# Designing a minibinder for a Clostridium ESAT-6-like protein

The target is an ESAT-6-like protein from Clostridium: MSRVEVDVEEFKRAAQTFITAADNCKAMEYKIKQVTEGLLNTWEGDTKKAFRNEYNDLTKGMYNYDEMLRIIADDINRIGESFKEVDNELKKSILK

The starting minibinder is: DSEEKIEEIKEKFEEYVEKFKEELEKKSTSDERLEVFKSTLKEIFEIAQEVDDDNKDVVAALAVDSFRTLTDELLGKNIDNTFNA

This is the structural model for those sequences.
Amino acid sequence: MSRVEVDVEEFKRAAQTFITAADNCKAMEYKIKQVTEGLLNTWEGDTKKAFRNEYNDLTKGMYNYDEMLRIIADDINRIGESFKEVDNELKKSILK
Amino acid sequence: DSEEKIEEIKEKFEEYVEKFKEELEKKSTSDERLEVFKSTLKEIFEIAQEVDDDNKDVVAALAVDSFRTLTDELLGKNIDNTFNA
């Protein structure tokens, strides 16, 4: 069974890396927002209003990279659990 | 005419975005990369605010596209560094 050994801990480590990336993304997204708002405050003219409208819609959808990374982490953990189930079935077959 | 002016502005935005990508690779910290983002976005905004009323909506859309690209590149690099740490 060592050849079919499921490395569930490897999947858990990979998932944790995605969670760490999600946390870092959320922090950077906030900094991007602060910088962008600061620059917008100095902008003059009608182009600012047009930009602001598009920017507001974009930020509602764009700043969810952390959520995407968390979904990937969940999927990786689910894959690891699926391999664990297969390994358990093989163990049951051998013990019979 | 307006079509040529818009294309010139689009090319300038694309040049700033490509320069941004190059500068990101030279920076070792997220704070430095954020400063490049701020500097690049500032240049794009300065070009956009000089546009006459006839072209304002199109140029605003181009600026938003550039902003989206800059943000995707910055966040992508931040993610890459997490996986390479």

The structures and effects described here are all model predictions, and none has been checked by experiment.

## 1. What happens with glutamate at 49 and tyrosine at 68?

Changing the binder's Gln49 to Glu and Arg68 to Tyr is predicted to be harmless. Gln49 rests against the target's Trp43. Glu49 keeps that contact and adds hydrogen bonds to Trp43, Thr47 and the nearby target backbone. Tyr68 retains the arginine's contact with target Met62 but loses Leu58. The new hydrogen bonds bring no net gain, so the starting design remains the baseline.

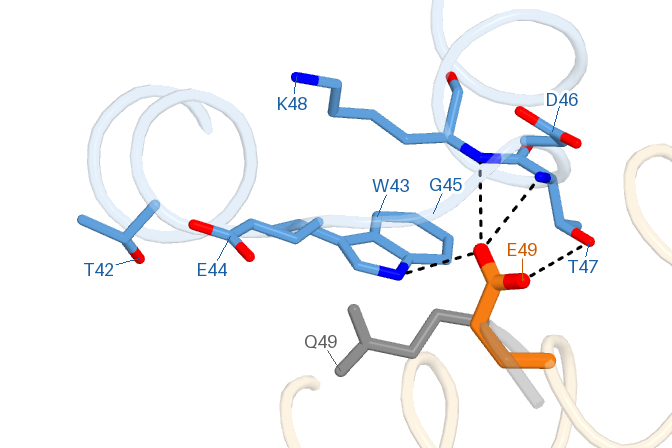
Gln49 to Glu near target Trp43, Thr47 and Lys48, with the old side chain gray, the new one orange and target residues blue. Dashes in these pictures mark polar contacts in a single prediction; the text goes by what most predictions agree on, which may be fewer bonds.

## 2. What about glutamate at 67 and alanine at 79?

With the binder's Phe67 changed to Glu and Ile79 to Ala, predicted affinity decreases sharply. Phe67 lies among the target's Ile32, Thr36, Phe51, Tyr55, Leu58 and Met62, while Ile79 touches Leu69. Neither replacement holds a steady contact, and the binder shifts. Burying a charge in that greasy patch is probably costly, though shortening Ile79 may also contribute.

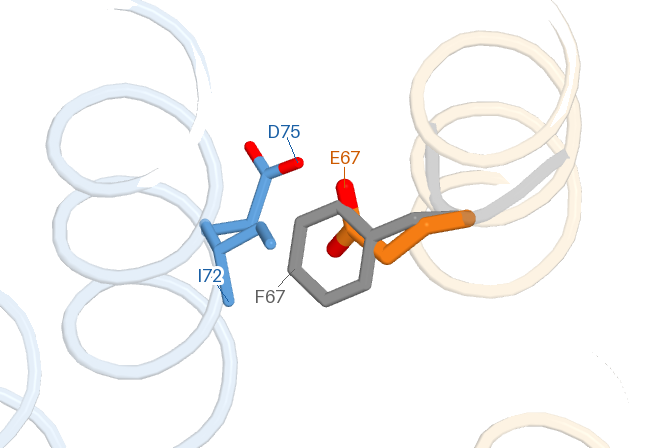
Phe67 to Glu, with the old binder laid onto the new pose near target Ile72 and Asp75.

## 3. How do serine at 45 and lysine at 68 fare?

Mutating the binder's Phe45 to Ser and Arg68 to Lys is predicted to weaken binding. Phe45, on the second helix, reaches the target's Leu39, Leu40, Trp43 and Phe51. Serine hydrogen-bonds to Trp43 and still touches Leu39, but misses Leu40 and Phe51. Lys68 keeps target Leu58 and loses Met62. Both positions give up hydrophobic contact, so either could be responsible.

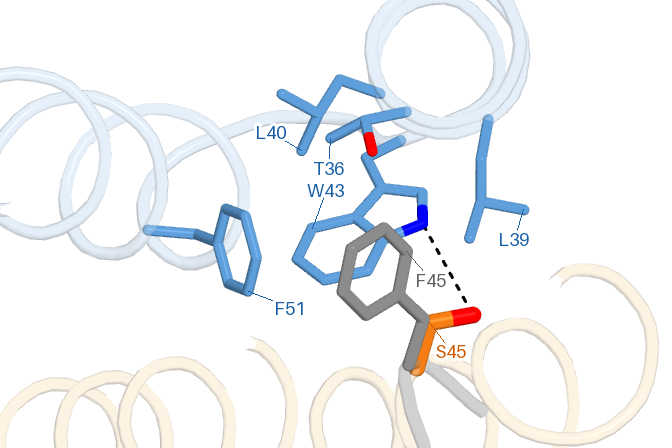
Phe45 to Ser beside target Leu39, Leu40, Trp43 and Phe51.

## 4. What does lysine do at 49?

The binder's Gln49 to Lys mutation leaves predicted affinity about the same. Lysine leans on the target's Trp43 just as glutamine does. Both have a hydrocarbon stem, which may matter more here than the group at the tip.

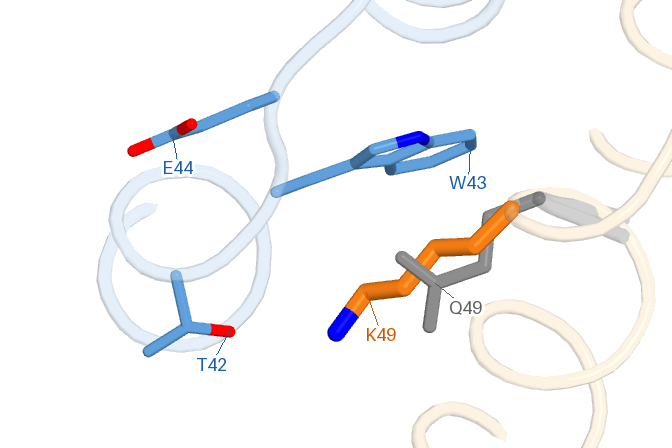
Gln49 to Lys beside target Thr42, Trp43 and Glu44.

## 5. What follows from isoleucine at 34 and arginine at 57?

The modelled interaction holds steady when the binder's Leu34 becomes Ile and Asp57 becomes Arg. Isoleucine preserves the leucine's contacts with target Lys31, Ile32 and Val35 and adds Met28. Asp57 only grazes the target's Ala50, and arginine finds no lasting partner, which may be why the charge reversal is tolerated.

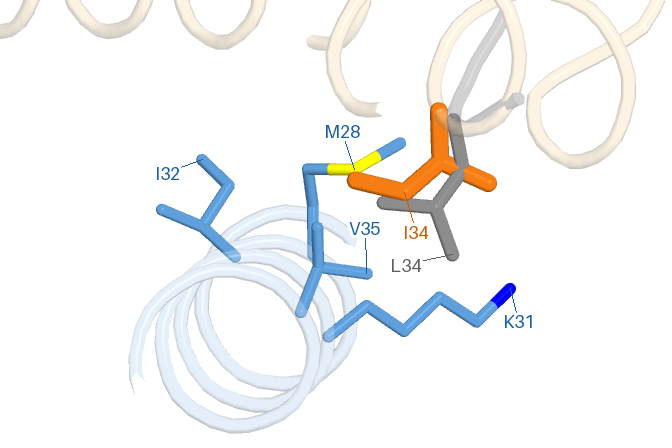
Leu34 to Ile among target Met28, Lys31, Ile32 and Val35.

## 6. What does leucine do at 60?

Changing the binder's Ala60 to Leu is predicted to be harmless. Alanine, on the third helix, sits against the target's Ala50 and Phe51, whereas leucine touches Trp43 and Phe51. Nearby, the binder's Lys56 and Ala63 lose their packing against target Asp46 and Phe51, respectively. The extra bulk seems to trade one contact for another.

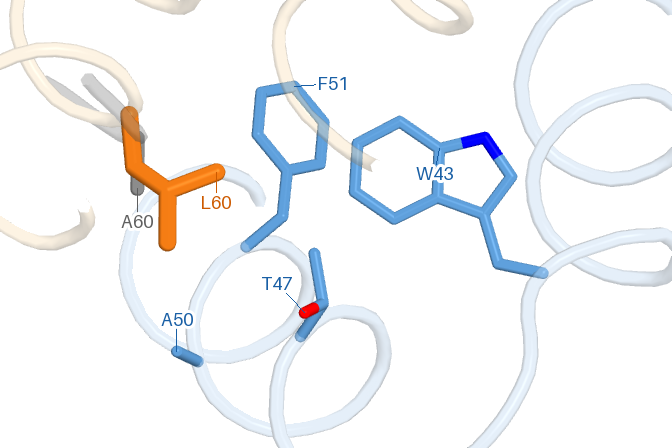
Ala60 to Leu near target Trp43, Ala50 and Phe51.

## 7. And proline at 56 together with leucine at 60?

Pairing Lys56 to Pro with Ala60 to Leu in the binder has little effect on predicted binding. Lys56 touches the target's Thr47 and forms a salt bridge with Asp46, and proline does neither. Leu60 covers target Ala50 and Phe51, as alanine does. Since Leu60 alone is also neutral, the salt bridge appears dispensable.

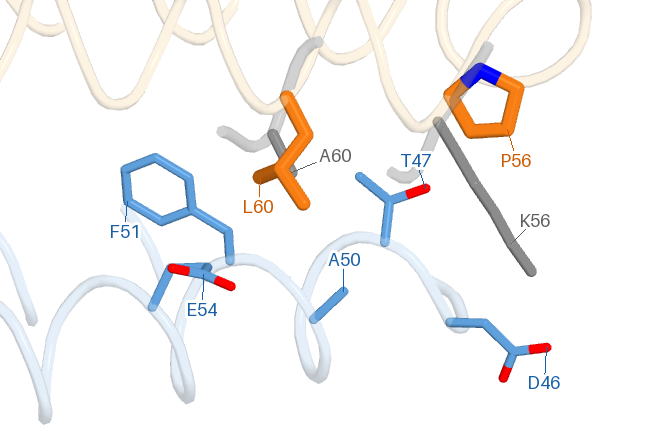
Lys56 to Pro and Ala60 to Leu near target Asp46, Thr47, Ala50 and Phe51.

## 8. What does serine do at 49?

Predicted affinity is essentially unchanged by the binder's Gln49 to Ser mutation. Even this short side chain stays against the target's Trp43. With glutamate and lysine also tolerated, the position seems to demand neither a particular length nor a particular charge.

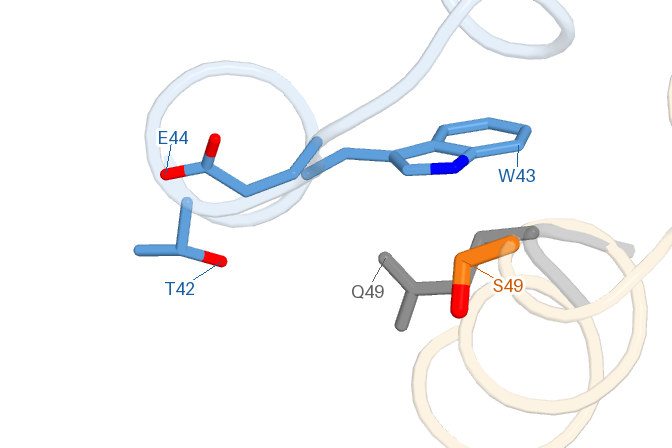
Gln49 to Ser beside target Thr42, Trp43 and Glu44.

## 9. How does methionine compare with phenylalanine at 37?

Swapping the binder's Phe37 to Met is predicted to be harmless. The ring touches the target's Ile32 and Val35, while methionine reaches only Ile32, and a few contacts elsewhere lapse. A flexible hydrophobic side chain is apparently enough here.

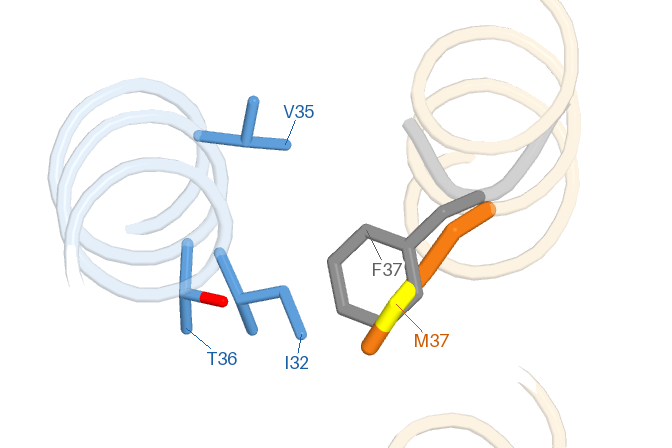
Phe37 to Met near target Ile32, Val35 and Thr36.

## 10. What comes of leucine at 67 and valine at 82?

With the binder's Phe67 changed to Leu and Thr82 to Val, the modelled interaction gets stronger. Of the target patch around the phenylalanine, leucine keeps only Tyr55. Valine holds the threonine's contacts with target Thr20 and Ala21 and replaces its hydrogen bond to Asn24 with simple packing.

The contacts do not explain the gain, and neither mutation is tested alone. Both carry forward as the new baseline.

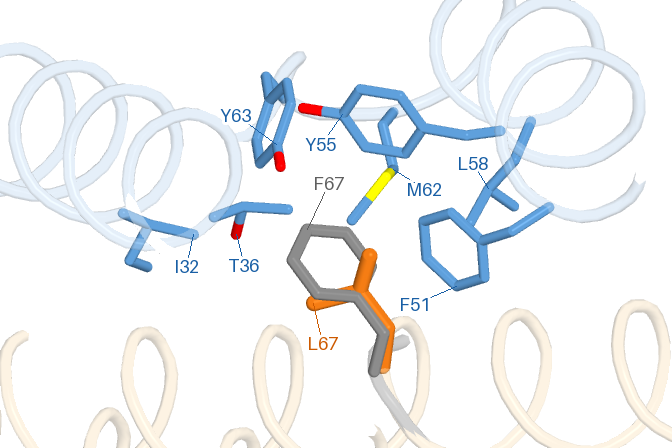
Phe67 to Leu among target Ile32, Thr36, Phe51, Tyr55, Leu58 and Met62.

## 11. What happens with isoleucine at 67 and glutamate at 83?

Changing the binder's Leu67 to Ile and Phe83 to Glu is predicted to be very harmful. Isoleucine trades the target's Tyr55 for Phe51 and Leu58. Glutamate loses the ring's hold on target Thr17 and Phe18, and the binder's neighboring Val82 lets go of Thr20. Replacing an aromatic group with a charge is the likelier cause, though isoleucine also suits a helix less well than leucine.

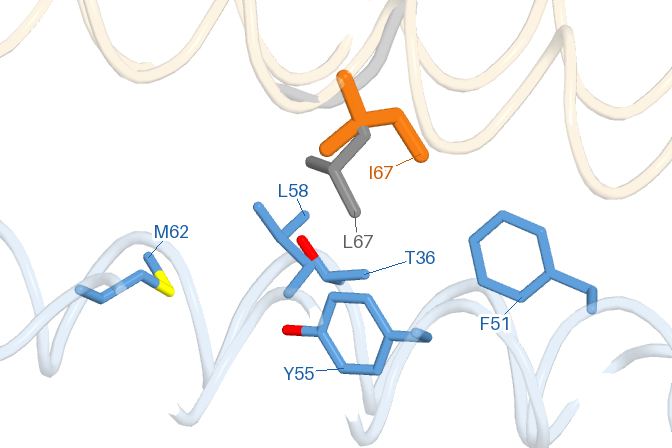
Leu67 to Ile near target Phe51, Tyr55 and Leu58.

## 12. What does alanine do at 64?

Trimming the binder's Val64 to Ala makes little difference to predicted affinity. Valine touches the target's Phe51, Glu54, Tyr55 and Leu58, and alanine retains Phe51 and Glu54. The lost packing may be minor, or offset by alanine's preference for helices.

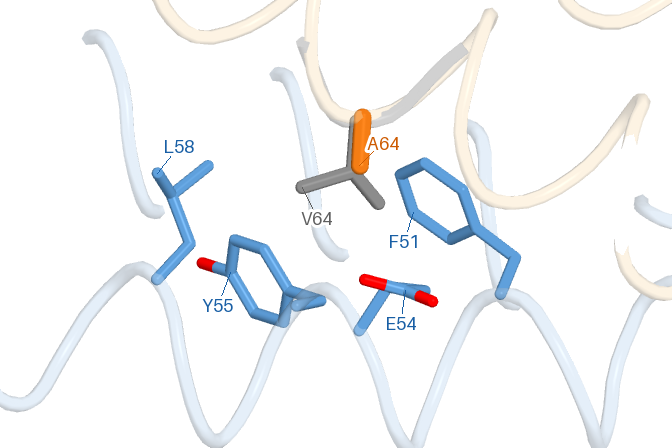
Val64 to Ala beside target Phe51, Glu54, Tyr55 and Leu58.

## 13. What does lysine at 68 do by itself?

Alone, the binder's Arg68 to Lys mutation is predicted to be harmless. Arginine lies against the target's Leu58 in this baseline, and lysine reaches Met62 as well. This points to Phe45 to Ser as the problem in mutant 3, although the baseline has changed since then.

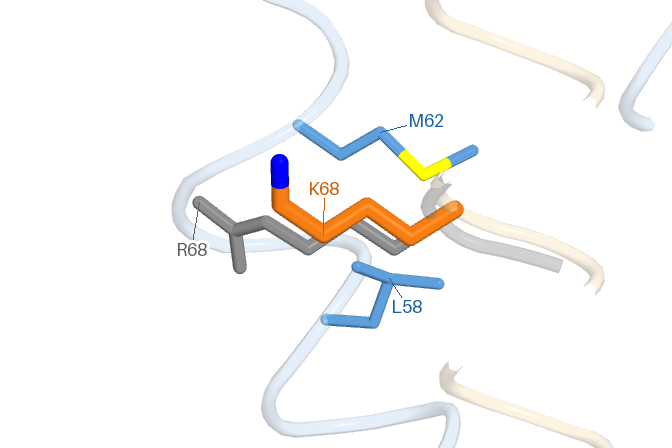
Arg68 to Lys beside target Leu58 and Met62.

## 14. How does valine compare with asparagine at 78?

Mutating the binder's Asn78 to Val is predicted to strengthen binding. In the baseline, asparagine only brushes the target's Met28. Valine settles against Asn24, Cys25 and Met28, and the binder's Leu75 also gains Cys25, though Val82 loses Asn24.

A nonpolar side chain probably suits the cysteine and methionine better than an amide that must shed water to approach them. Val78 joins Leu67 and Val82 in the baseline.

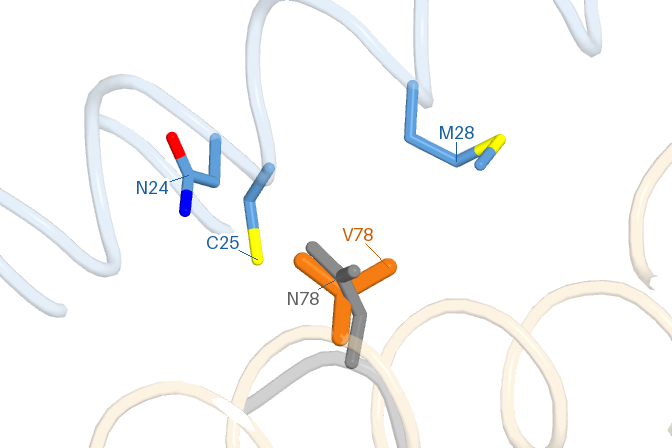
Asn78 to Val beside target Asn24, Cys25 and Met28.

## 15. What about tyrosines at 45 and 79?

The modelled interaction gets weaker when the binder's Phe45 and Ile79 both become Tyr. Tyr45 keeps the target's Trp43 and Phe51 but loses Leu39 and Leu40. Tyr79 keeps target Leu69 but loses Cys25 and Tyr65. The added bulk and hydroxyl groups may fit these hydrophobic sites poorly, but their separate effects are unknown.

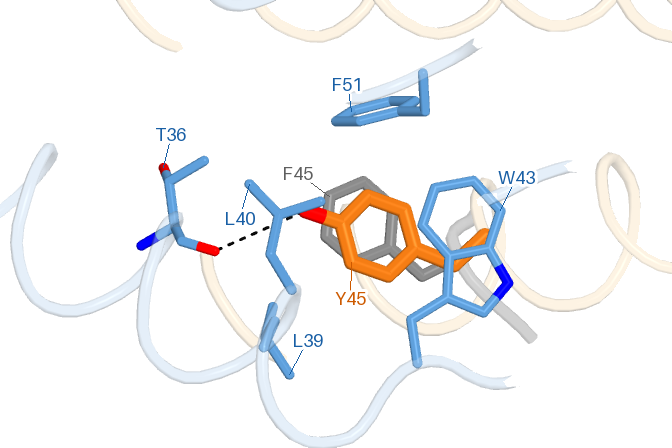
Phe45 to Tyr near target Leu39, Leu40, Trp43 and Phe51.

## 16. How do proline at 60 and alanine at 68 fare?

Predicted affinity decreases steeply with the binder's Ala60 changed to Pro and Arg68 to Ala. In the baseline, Ala60 meets the target's Ala50 and Phe51, and Arg68 meets Leu58. The mutant has no reliable bound structure, so new contacts cannot be read. Proline may distort the third helix, and alanine may be too short at 68.

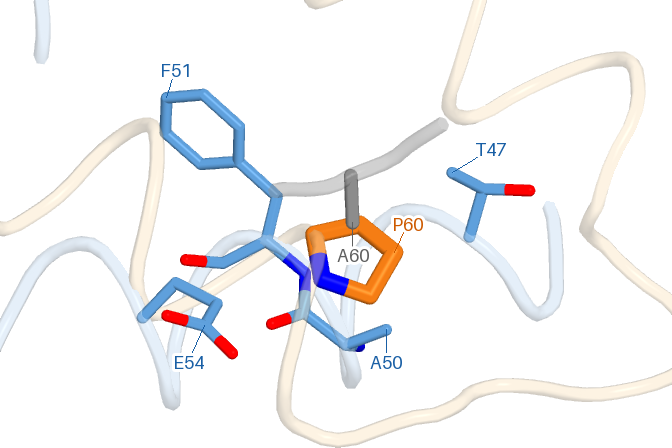
Ala60 to Pro, with the mutant laid onto the earlier pose near target Thr47, Ala50, Phe51 and Glu54.

## 17. And asparagine at 53 with alanine at 68?

Combining Asp53 to Asn with Arg68 to Ala in the binder is predicted to weaken binding greatly. Asparagine removes a negative charge close to the target's Asp46, while alanine gives up target Leu58. Neither makes a stable contact, and the binder moves. Ala68 is common to this mutant and the previous one, which makes it a suspect, but it is never tested alone.

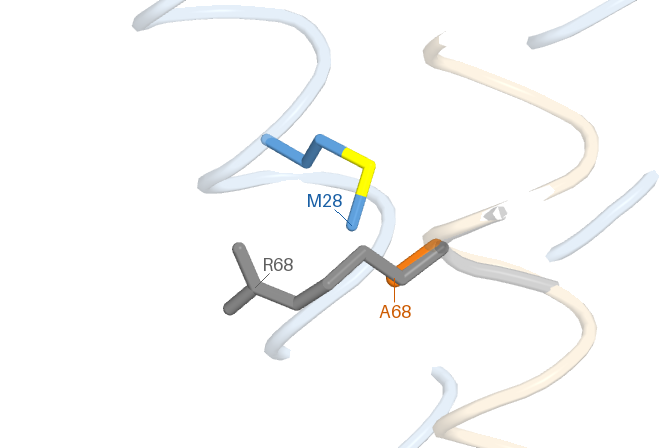
Arg68 to Ala, with the old binder laid onto the new pose near target Met28.

## 18. What comes of phenylalanine at 34 and arginine at 42?

Changing the binder's Leu34 to Phe and Lys42 to Arg is predicted to be harmless. Like isoleucine earlier, phenylalanine adds target Met28 to the contacts with Lys31, Ile32 and Val35. Arginine lies along the target's Leu39, as lysine does. Both swaps preserve the side chain's general character, and contacts elsewhere come and go without net benefit.

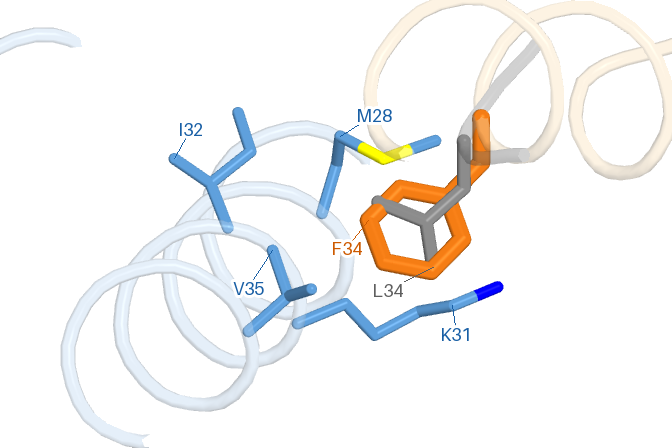
Leu34 to Phe among target Met28, Lys31, Ile32 and Val35.

## 19. What does arginine do at 74?

With the binder's Leu74 mutated to Arg, the modelled interaction gets much weaker. Leucine nestles against the target's Met28 and Ile32. Arginine finds no steady partner, the binder shifts, and contacts as distant as target Trp43 and Thr47 are lost. This hydrophobic spot probably cannot accommodate a long, charged side chain.

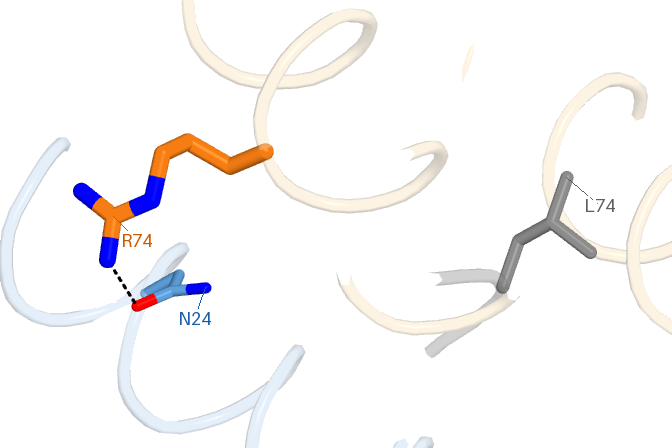
Leu74 to Arg, with the old binder laid onto the new pose near target Asn24.

## What does this target want from a binder?

The best design is mutant 14, which carries Phe67 to Leu, Asn78 to Val and Thr82 to Val. It has a confidently modelled interface and is predicted to bind more strongly than the start: DSEEKIEEIKEKFEEYVEKFKEELEKKSTSDERLEVFKSTLKEIFEIAQEVDDDNKDVVAALAVDSLRTLTDELLGKVIDNVFNA

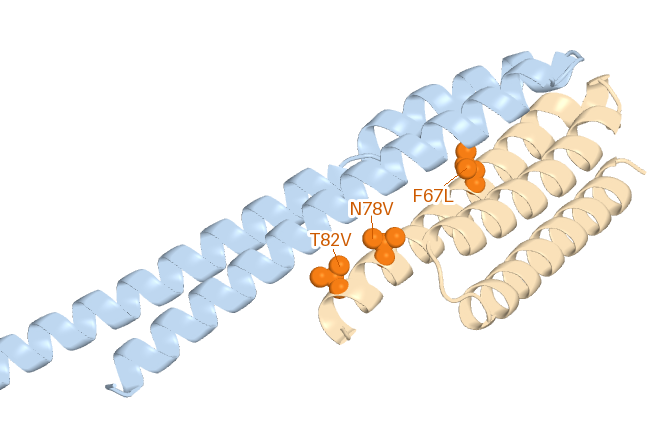
The final complex, with the target pale blue, the binder pale orange and the side chains that differ from the start as orange spheres.

The predictions favor a long hydrophobic face built from the binder's second and third helices. The clearest evidence is for leucine at binder position 74, against target Met28 and Ile32, and valine at 78, against Asn24, Cys25 and Met28.

Paired mutations support the binder's Phe45 at the target's Leu39, Leu40, Trp43 and Phe51, Leu67 at Tyr55, and Ile79 at Cys25, Tyr65 and Leu69. They also favor Val82 at target Thr20 and Ala21, and Phe83 at Thr17 and Phe18. Binder position 68 seems to need a long or large side chain that reaches target Leu58 or Met62.

The models accept varied polar residues at binder position 49 and alternative hydrophobic ones at 34, 37 and 64. They disfavor arginine at 74 and, less certainly, glutamate at 67 or 83, serine or tyrosine at 45, alanine or tyrosine at 79, proline at 60 and alanine at 68.